Student: A glutamate on one helix of the target, a bacterial 3-methylmercaptopropionyl-CoA ligase, meets several side chains of this nanobody. Here are both chains, numbered sequentially rather than by an antibody scheme.

Target: MGYFDEDGFLYLCDRAKDMIISGGVNIYPAEIEGELAKMPGVADCAVFGIPDEEYGEAVCAVVQPMPGIELSEAEVKAFLRGQVAGYKVPKRVDLAAELPREDSGKIFKRKLREPFWAGMERRI

Starting nanobody: QVQLQESGGGLVQAGGSLRLSCAVSGITSSIALMYWYRQAPGKQRELVAIIFSSGLPFYADSAKGRFTISRDNTKNTVYLQMDNLKPEDTAVYYCNASTEYDEYWGQGTQVTVSS

What surrounds that glutamate?

Tutor: It is the target's E75, on a helical stretch with A74, K77, A78, F79, R81 and G82. Alongside lie loops carrying M39, P40, G41, I69, E70 and L71. The nanobody's CDR1 and CDR3 face the helix, while CDR2 spans E75 and the loops. All structures and binding outcomes here are computed, not measured. We compare each mutant with the reference, the best design so far.

Student: In CDR3, S98 grazes the target's A78 and E103 grazes its G82. Do S98A and E103T give the target a stronger partner?

Tutor: Yes, a far stronger predicted partner, which becomes the reference. A98 settles against A78 and T103 against the target's R81. The binder's E100 loses a salt bridge to the target's K77 but also escapes the like charge of its E73. Better nonpolar packing and less negative charge may both help, though neither replacement is isolated.

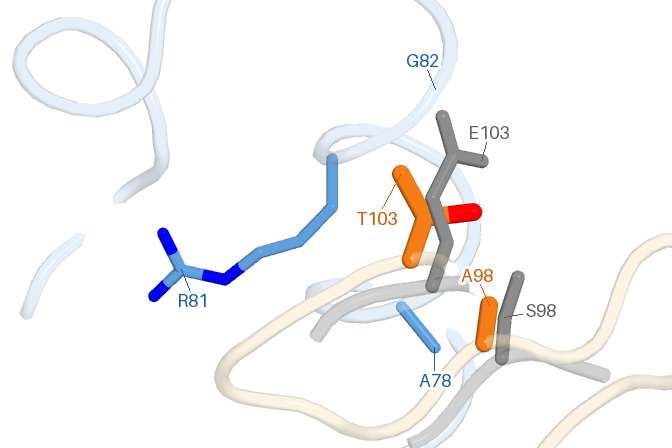
S98A and E103T near the target's A78, R81 and G82, with old side chains gray, new ones orange and target residues blue. In every panel, a dashed line is a polar contact in that particular model; the text counts only contacts that most of the models share.

Student: L33 in CDR1 lies against the target's E75, A78 and F79, and T99 in CDR3 skims its A78 and R81. Should I worry that L33I with T99L might wreck binding?

Tutor: Yes, binding is predicted to worsen greatly. I33 keeps the same neighbors, and the backbones of L99 and D102 hydrogen-bond to R81. However, A98 loses its packing against A78, and E100 returns to both K77 and E73 on the target. The pair may unseat CDR3, but I cannot apportion the blame.

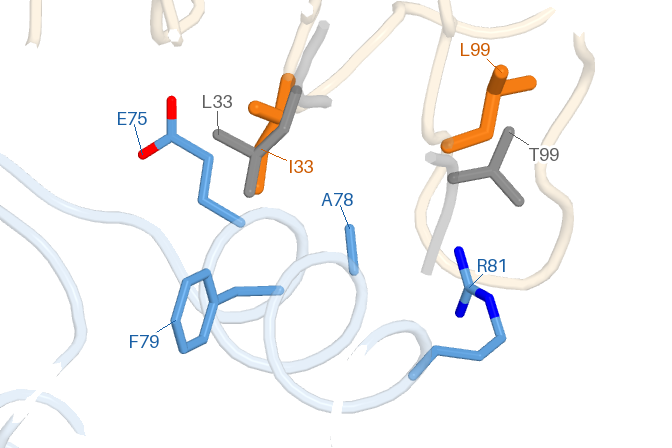
L33I and T99L with the target's E75, A78, F79 and R81.

Student: F58 in CDR2 covers the target's P40 and G41. Would you call F58E a stronger or weaker binder?

Tutor: Much weaker, as modelled. E58 reaches P40 but not G41. An aromatic ring suits proline's nonpolar surface, whereas a carboxylate probably gives up water there without finding a compensating charge.

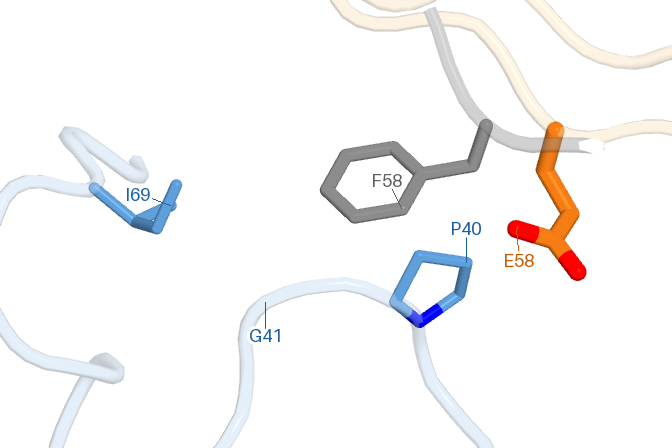
F58E beside the target's P40, G41 and I69.

Student: In CDR3, E100 rests against the target's A74 and K77, with a backbone hydrogen bond to R81, which D102 only brushes. Is E100F with D102Y likely to strengthen binding?

Tutor: No, it probably weakens it severely. The prediction yields no reliable binding arrangement, so there are no new contacts to read. Exchanging two acids for bulky rings might crowd the loop or spoil its attraction to the target's K77 and R81.

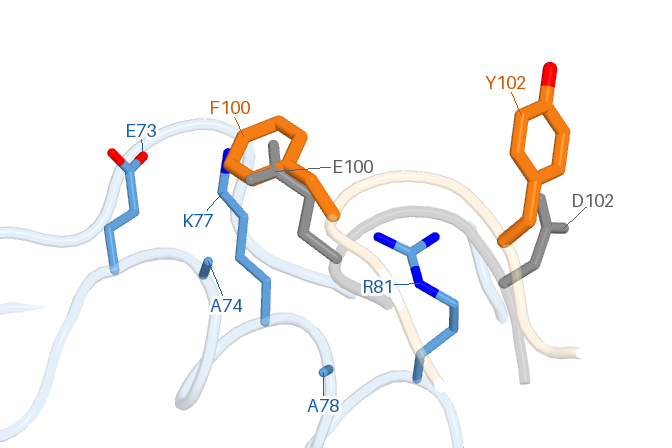
E100F and D102Y near the target's E73, A74, K77, A78 and R81.

Student: P57 in CDR2 makes no lasting contact with the target. Does P57I make a stronger partner?

Tutor: Yes, a stronger one in the prediction, and it becomes the reference. I57 has no lasting contact either, but the binder's S54 gains a backbone hydrogen bond to the target's E75. Removing proline's constraint may let the loop settle closer to that glutamate.

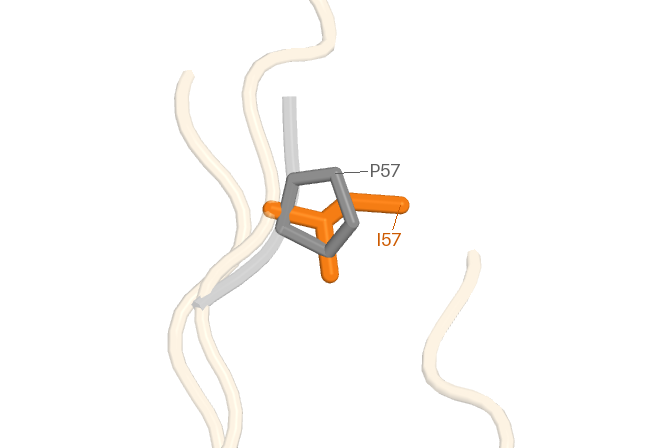
P57I, with no target residue close enough to be drawn.

Student: The binder's T103 leans on the target's R81. Should I fear for binding with T103N?

Tutor: No, it seems to leave predicted binding alone, so the reference keeps threonine. N103 only skims the target's R81 and G82, suggesting that close packing here contributes little.

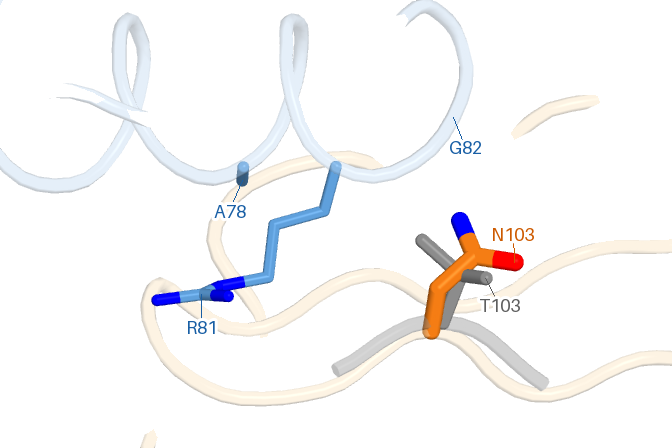
T103N near the target's A78, R81 and G82.

Student: S53 in CDR2 hydrogen-bonds through its side chain to the target's E75. With S53N, is the binder stronger or weaker?

Tutor: Neither; computed binding is comparable to before, and serine stays. N53 bonds to E75 through its backbone instead. The carboxylate still has a donor at this position, which may be all it needs.

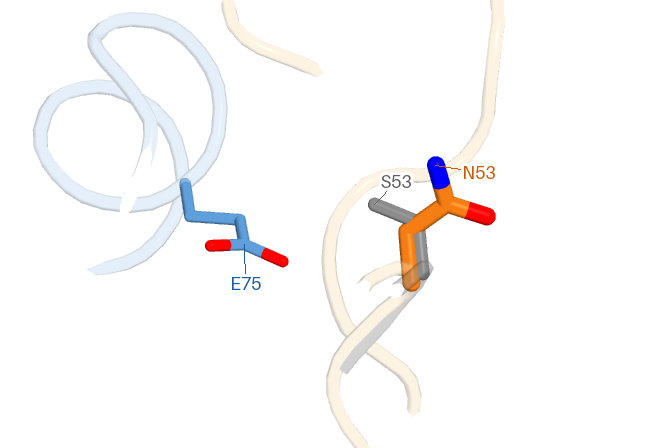
S53N beside the target's E75.

Student: The binder's Y35, at the end of CDR1, lightly touches the target's A78 and F79. Is Y35L likely to strengthen binding?

Tutor: No, the prediction is that it weakens it. L35 has no steady contact. The binder's Y37 and L47 newly reach the target's Q83 and P40 respectively, but S53 and S54 lose hydrogen bonds to E75, A32 leaves the target's A74, and E100 nears its E73. The tyrosine may act as a spacer that sets the nanobody's angle.

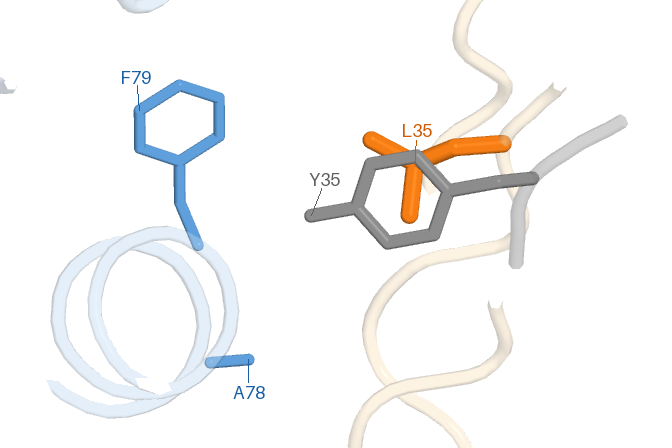
Y35L near the target's A78 and F79.

Student: Back at the binder's T103, against the target's R81, does T103Q offer a stronger partner?

Tutor: No, an equivalent one by prediction, so the reference stands. Like asparagine, Q103 just grazes R81 and G82. This edge position appears to accept neutral polar side chains of different lengths.

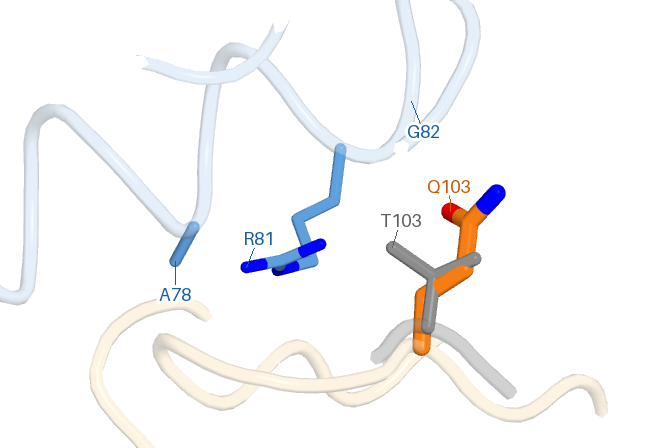
T103Q near the target's A78, R81 and G82.

Student: F52 in CDR2 nestles among the target's M39, L71 and E75. Should I worry about F52V?

Tutor: Yes, binding is expected to suffer badly. V52 retains only E75, and the binder's A32 loses the target's A74, although L56 picks up the target's P40. Valine is nonpolar but probably too short to reach the hydrophobic patch at M39 and L71.

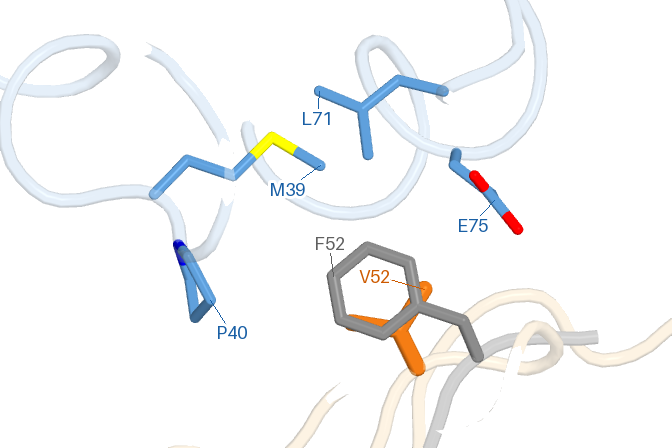
F52V with the target's M39, P40, L71 and E75.

Student: Take the binder's L33 again, against the target's E75, A78 and F79. Would L33W be stronger or weaker?

Tutor: Far weaker in the model, with no dependable placement of the nanobody. Tryptophan's double ring is probably too large for the space leucine occupies against the helix.

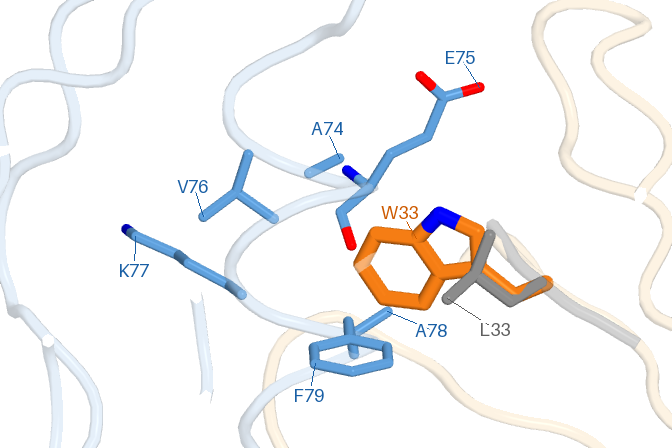
L33W laid onto the earlier design's pose, near the target's A74, E75, A78 and F79.

Student: L56 in CDR2 contacts the target's I69. Is L56Y likely to strengthen binding?

Tutor: Yes, the prediction favors it, and this mutant becomes the reference. Y56 keeps I69 and extends over the target's P40 and G41. Its broad ring seems to bridge the two loops, covering surface that leucine leaves open.

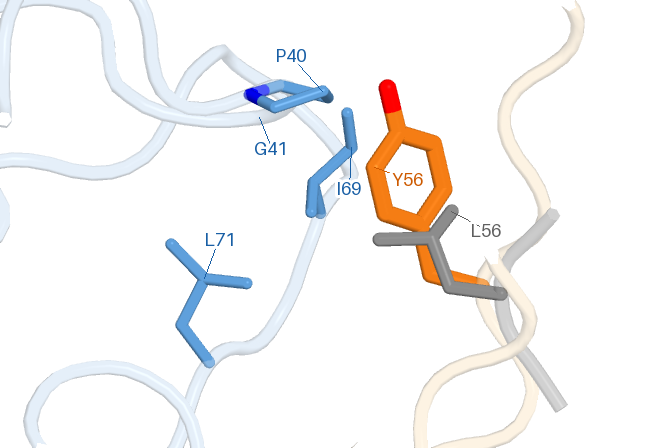
L56Y with the target's P40, G41, I69 and L71.

Student: The binder's F58 now rests on the target's P40, and T99 still skims its A78 and R81. Do F58R and T99S make a stronger partner?

Tutor: No, a much weaker predicted one. Both new residues keep the old contacts, but the binder's I50 loses P40. As with F58E, a charge may suit this nonpolar spot poorly, though T99S could share the responsibility.

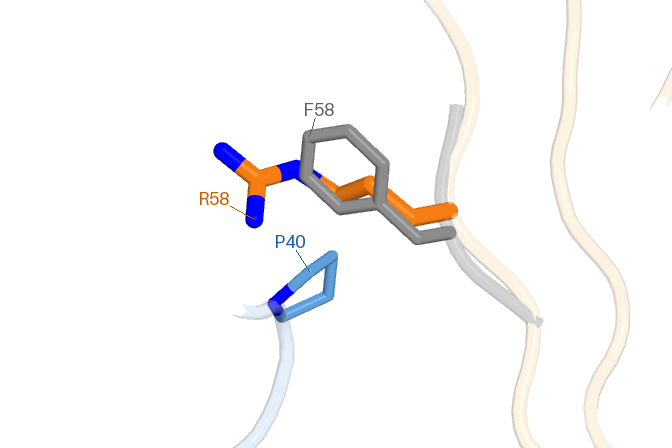
F58R beside the target's P40.

Student: What about L33F, where the binder's leucine meets the target's E75, A78 and F79? Is that cause for worry?

Tutor: Yes, predicted binding falls sharply. F33 keeps A78 and F79 but loses E75. The binder's A32, F52 and A98 also come away from the target's A74, L71 and A78 respectively, despite a new hydrogen bond from Y56 to the target's G41 backbone. Like tryptophan, this ring probably fits poorly, and it may wedge the surfaces apart.

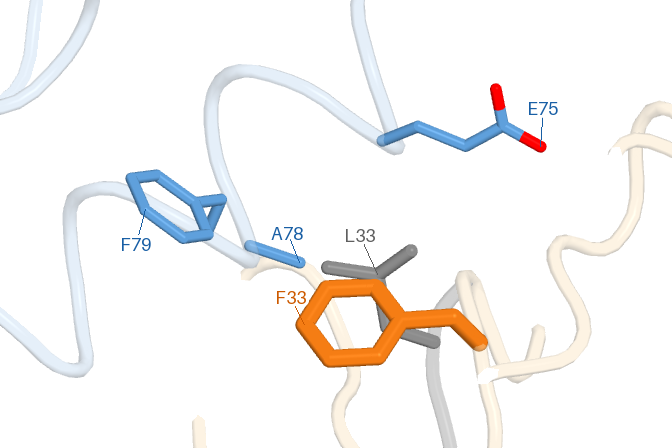
L33F with the target's E75, A78 and F79.

Student: The binder's Y35 brushes the target's A78 and F79, and T99 its A78 and R81. With Y35T and T99W, would you call the result stronger or weaker?

Tutor: Much weaker, computationally. T35 has no stable contact, W99 remains as marginal as threonine, and Y56 gains that bond to the target's G41 backbone. The contacts explain little. Losing the tyrosine could matter, as Y35L suggests, but tryptophan's effect cannot be separated.

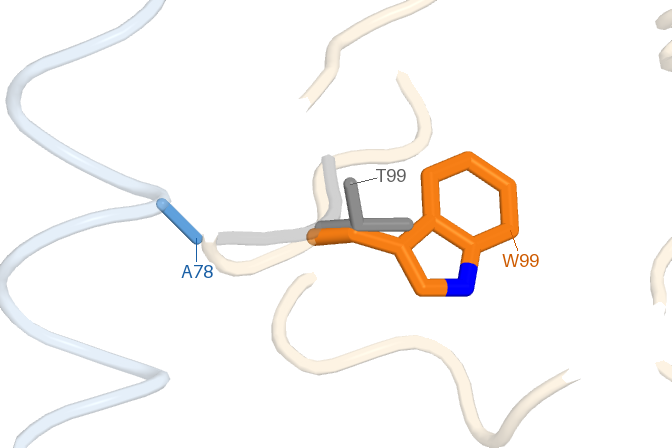
T99W near the target's A78.

Student: The binder's S54 hydrogen-bonds to the target's E75 and to its E70 backbone, while L33 sits against E75, A78 and F79. Is L33F with S54K likely to strengthen binding?

Tutor: No, it is predicted to weaken it drastically, and no trustworthy complex emerges. L33F alone already fares badly, so lysine's share is uncertain. Its charge could suit E75, but its length may prevent serine's short-range bonds.

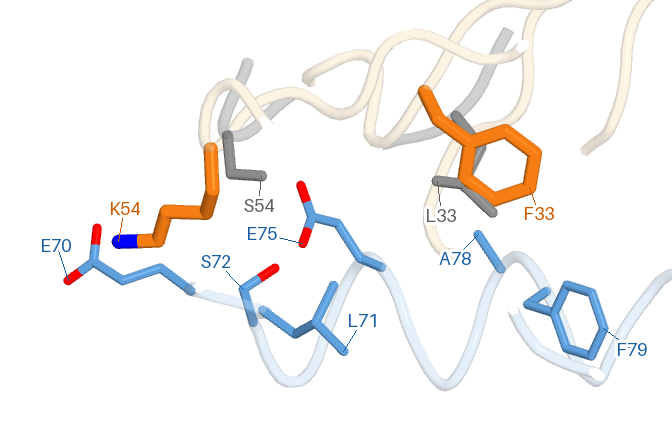
L33F and S54K near the target's E70, L71, E75, A78 and F79.

Student: Which design comes out best overall?

Tutor: The one carrying S98A, E103T, P57I and L56Y. Its interface is confidently modelled, and it is predicted to bind far better than the starting nanobody.

Best design: QVQLQESGGGLVQAGGSLRLSCAVSGITSSIALMYWYRQAPGKQRELVAIIFSSGYIFYADSAKGRFTISRDNTKNTVYLQMDNLKPEDTAVYYCNAATEYDTYWGQGTQVTVSS

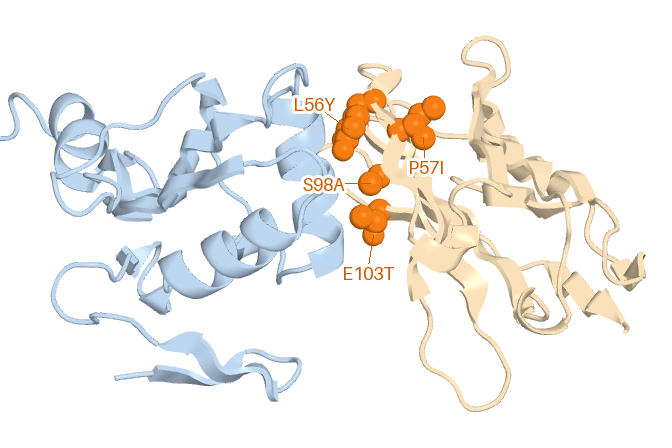
The final complex, with the target pale blue, the binder pale orange and side chains that differ from the start as orange spheres.

Student: So what does this target want from a binder?

Tutor: The predictions favor hydrogen-bond donors around the target's E75, supplied by the binder's S53 and S54, with asparagine tolerated at 53. Around them they favor well-fitted nonpolar surfaces: L33 against the target's A78 and F79, F52 reaching its M39 and L71, and the rings of Y56 and F58 over its P40. Isoleucine is preferred to proline at 57, apparently for the loop's shape.

In CDR3, the favored combination is a small A98 against the target's A78 and a neutral polar residue at 103. The backbones of E100 and Y101 hold the target's R81, and E100 forms a salt bridge with its K77 in the best design.

The predictions argue against aromatic bulk at the binder's position 33, shrinking F52 or Y35, and a charge at 58. Replacing S54, T99, E100 or D102 also looks risky, though that evidence comes only from paired replacements.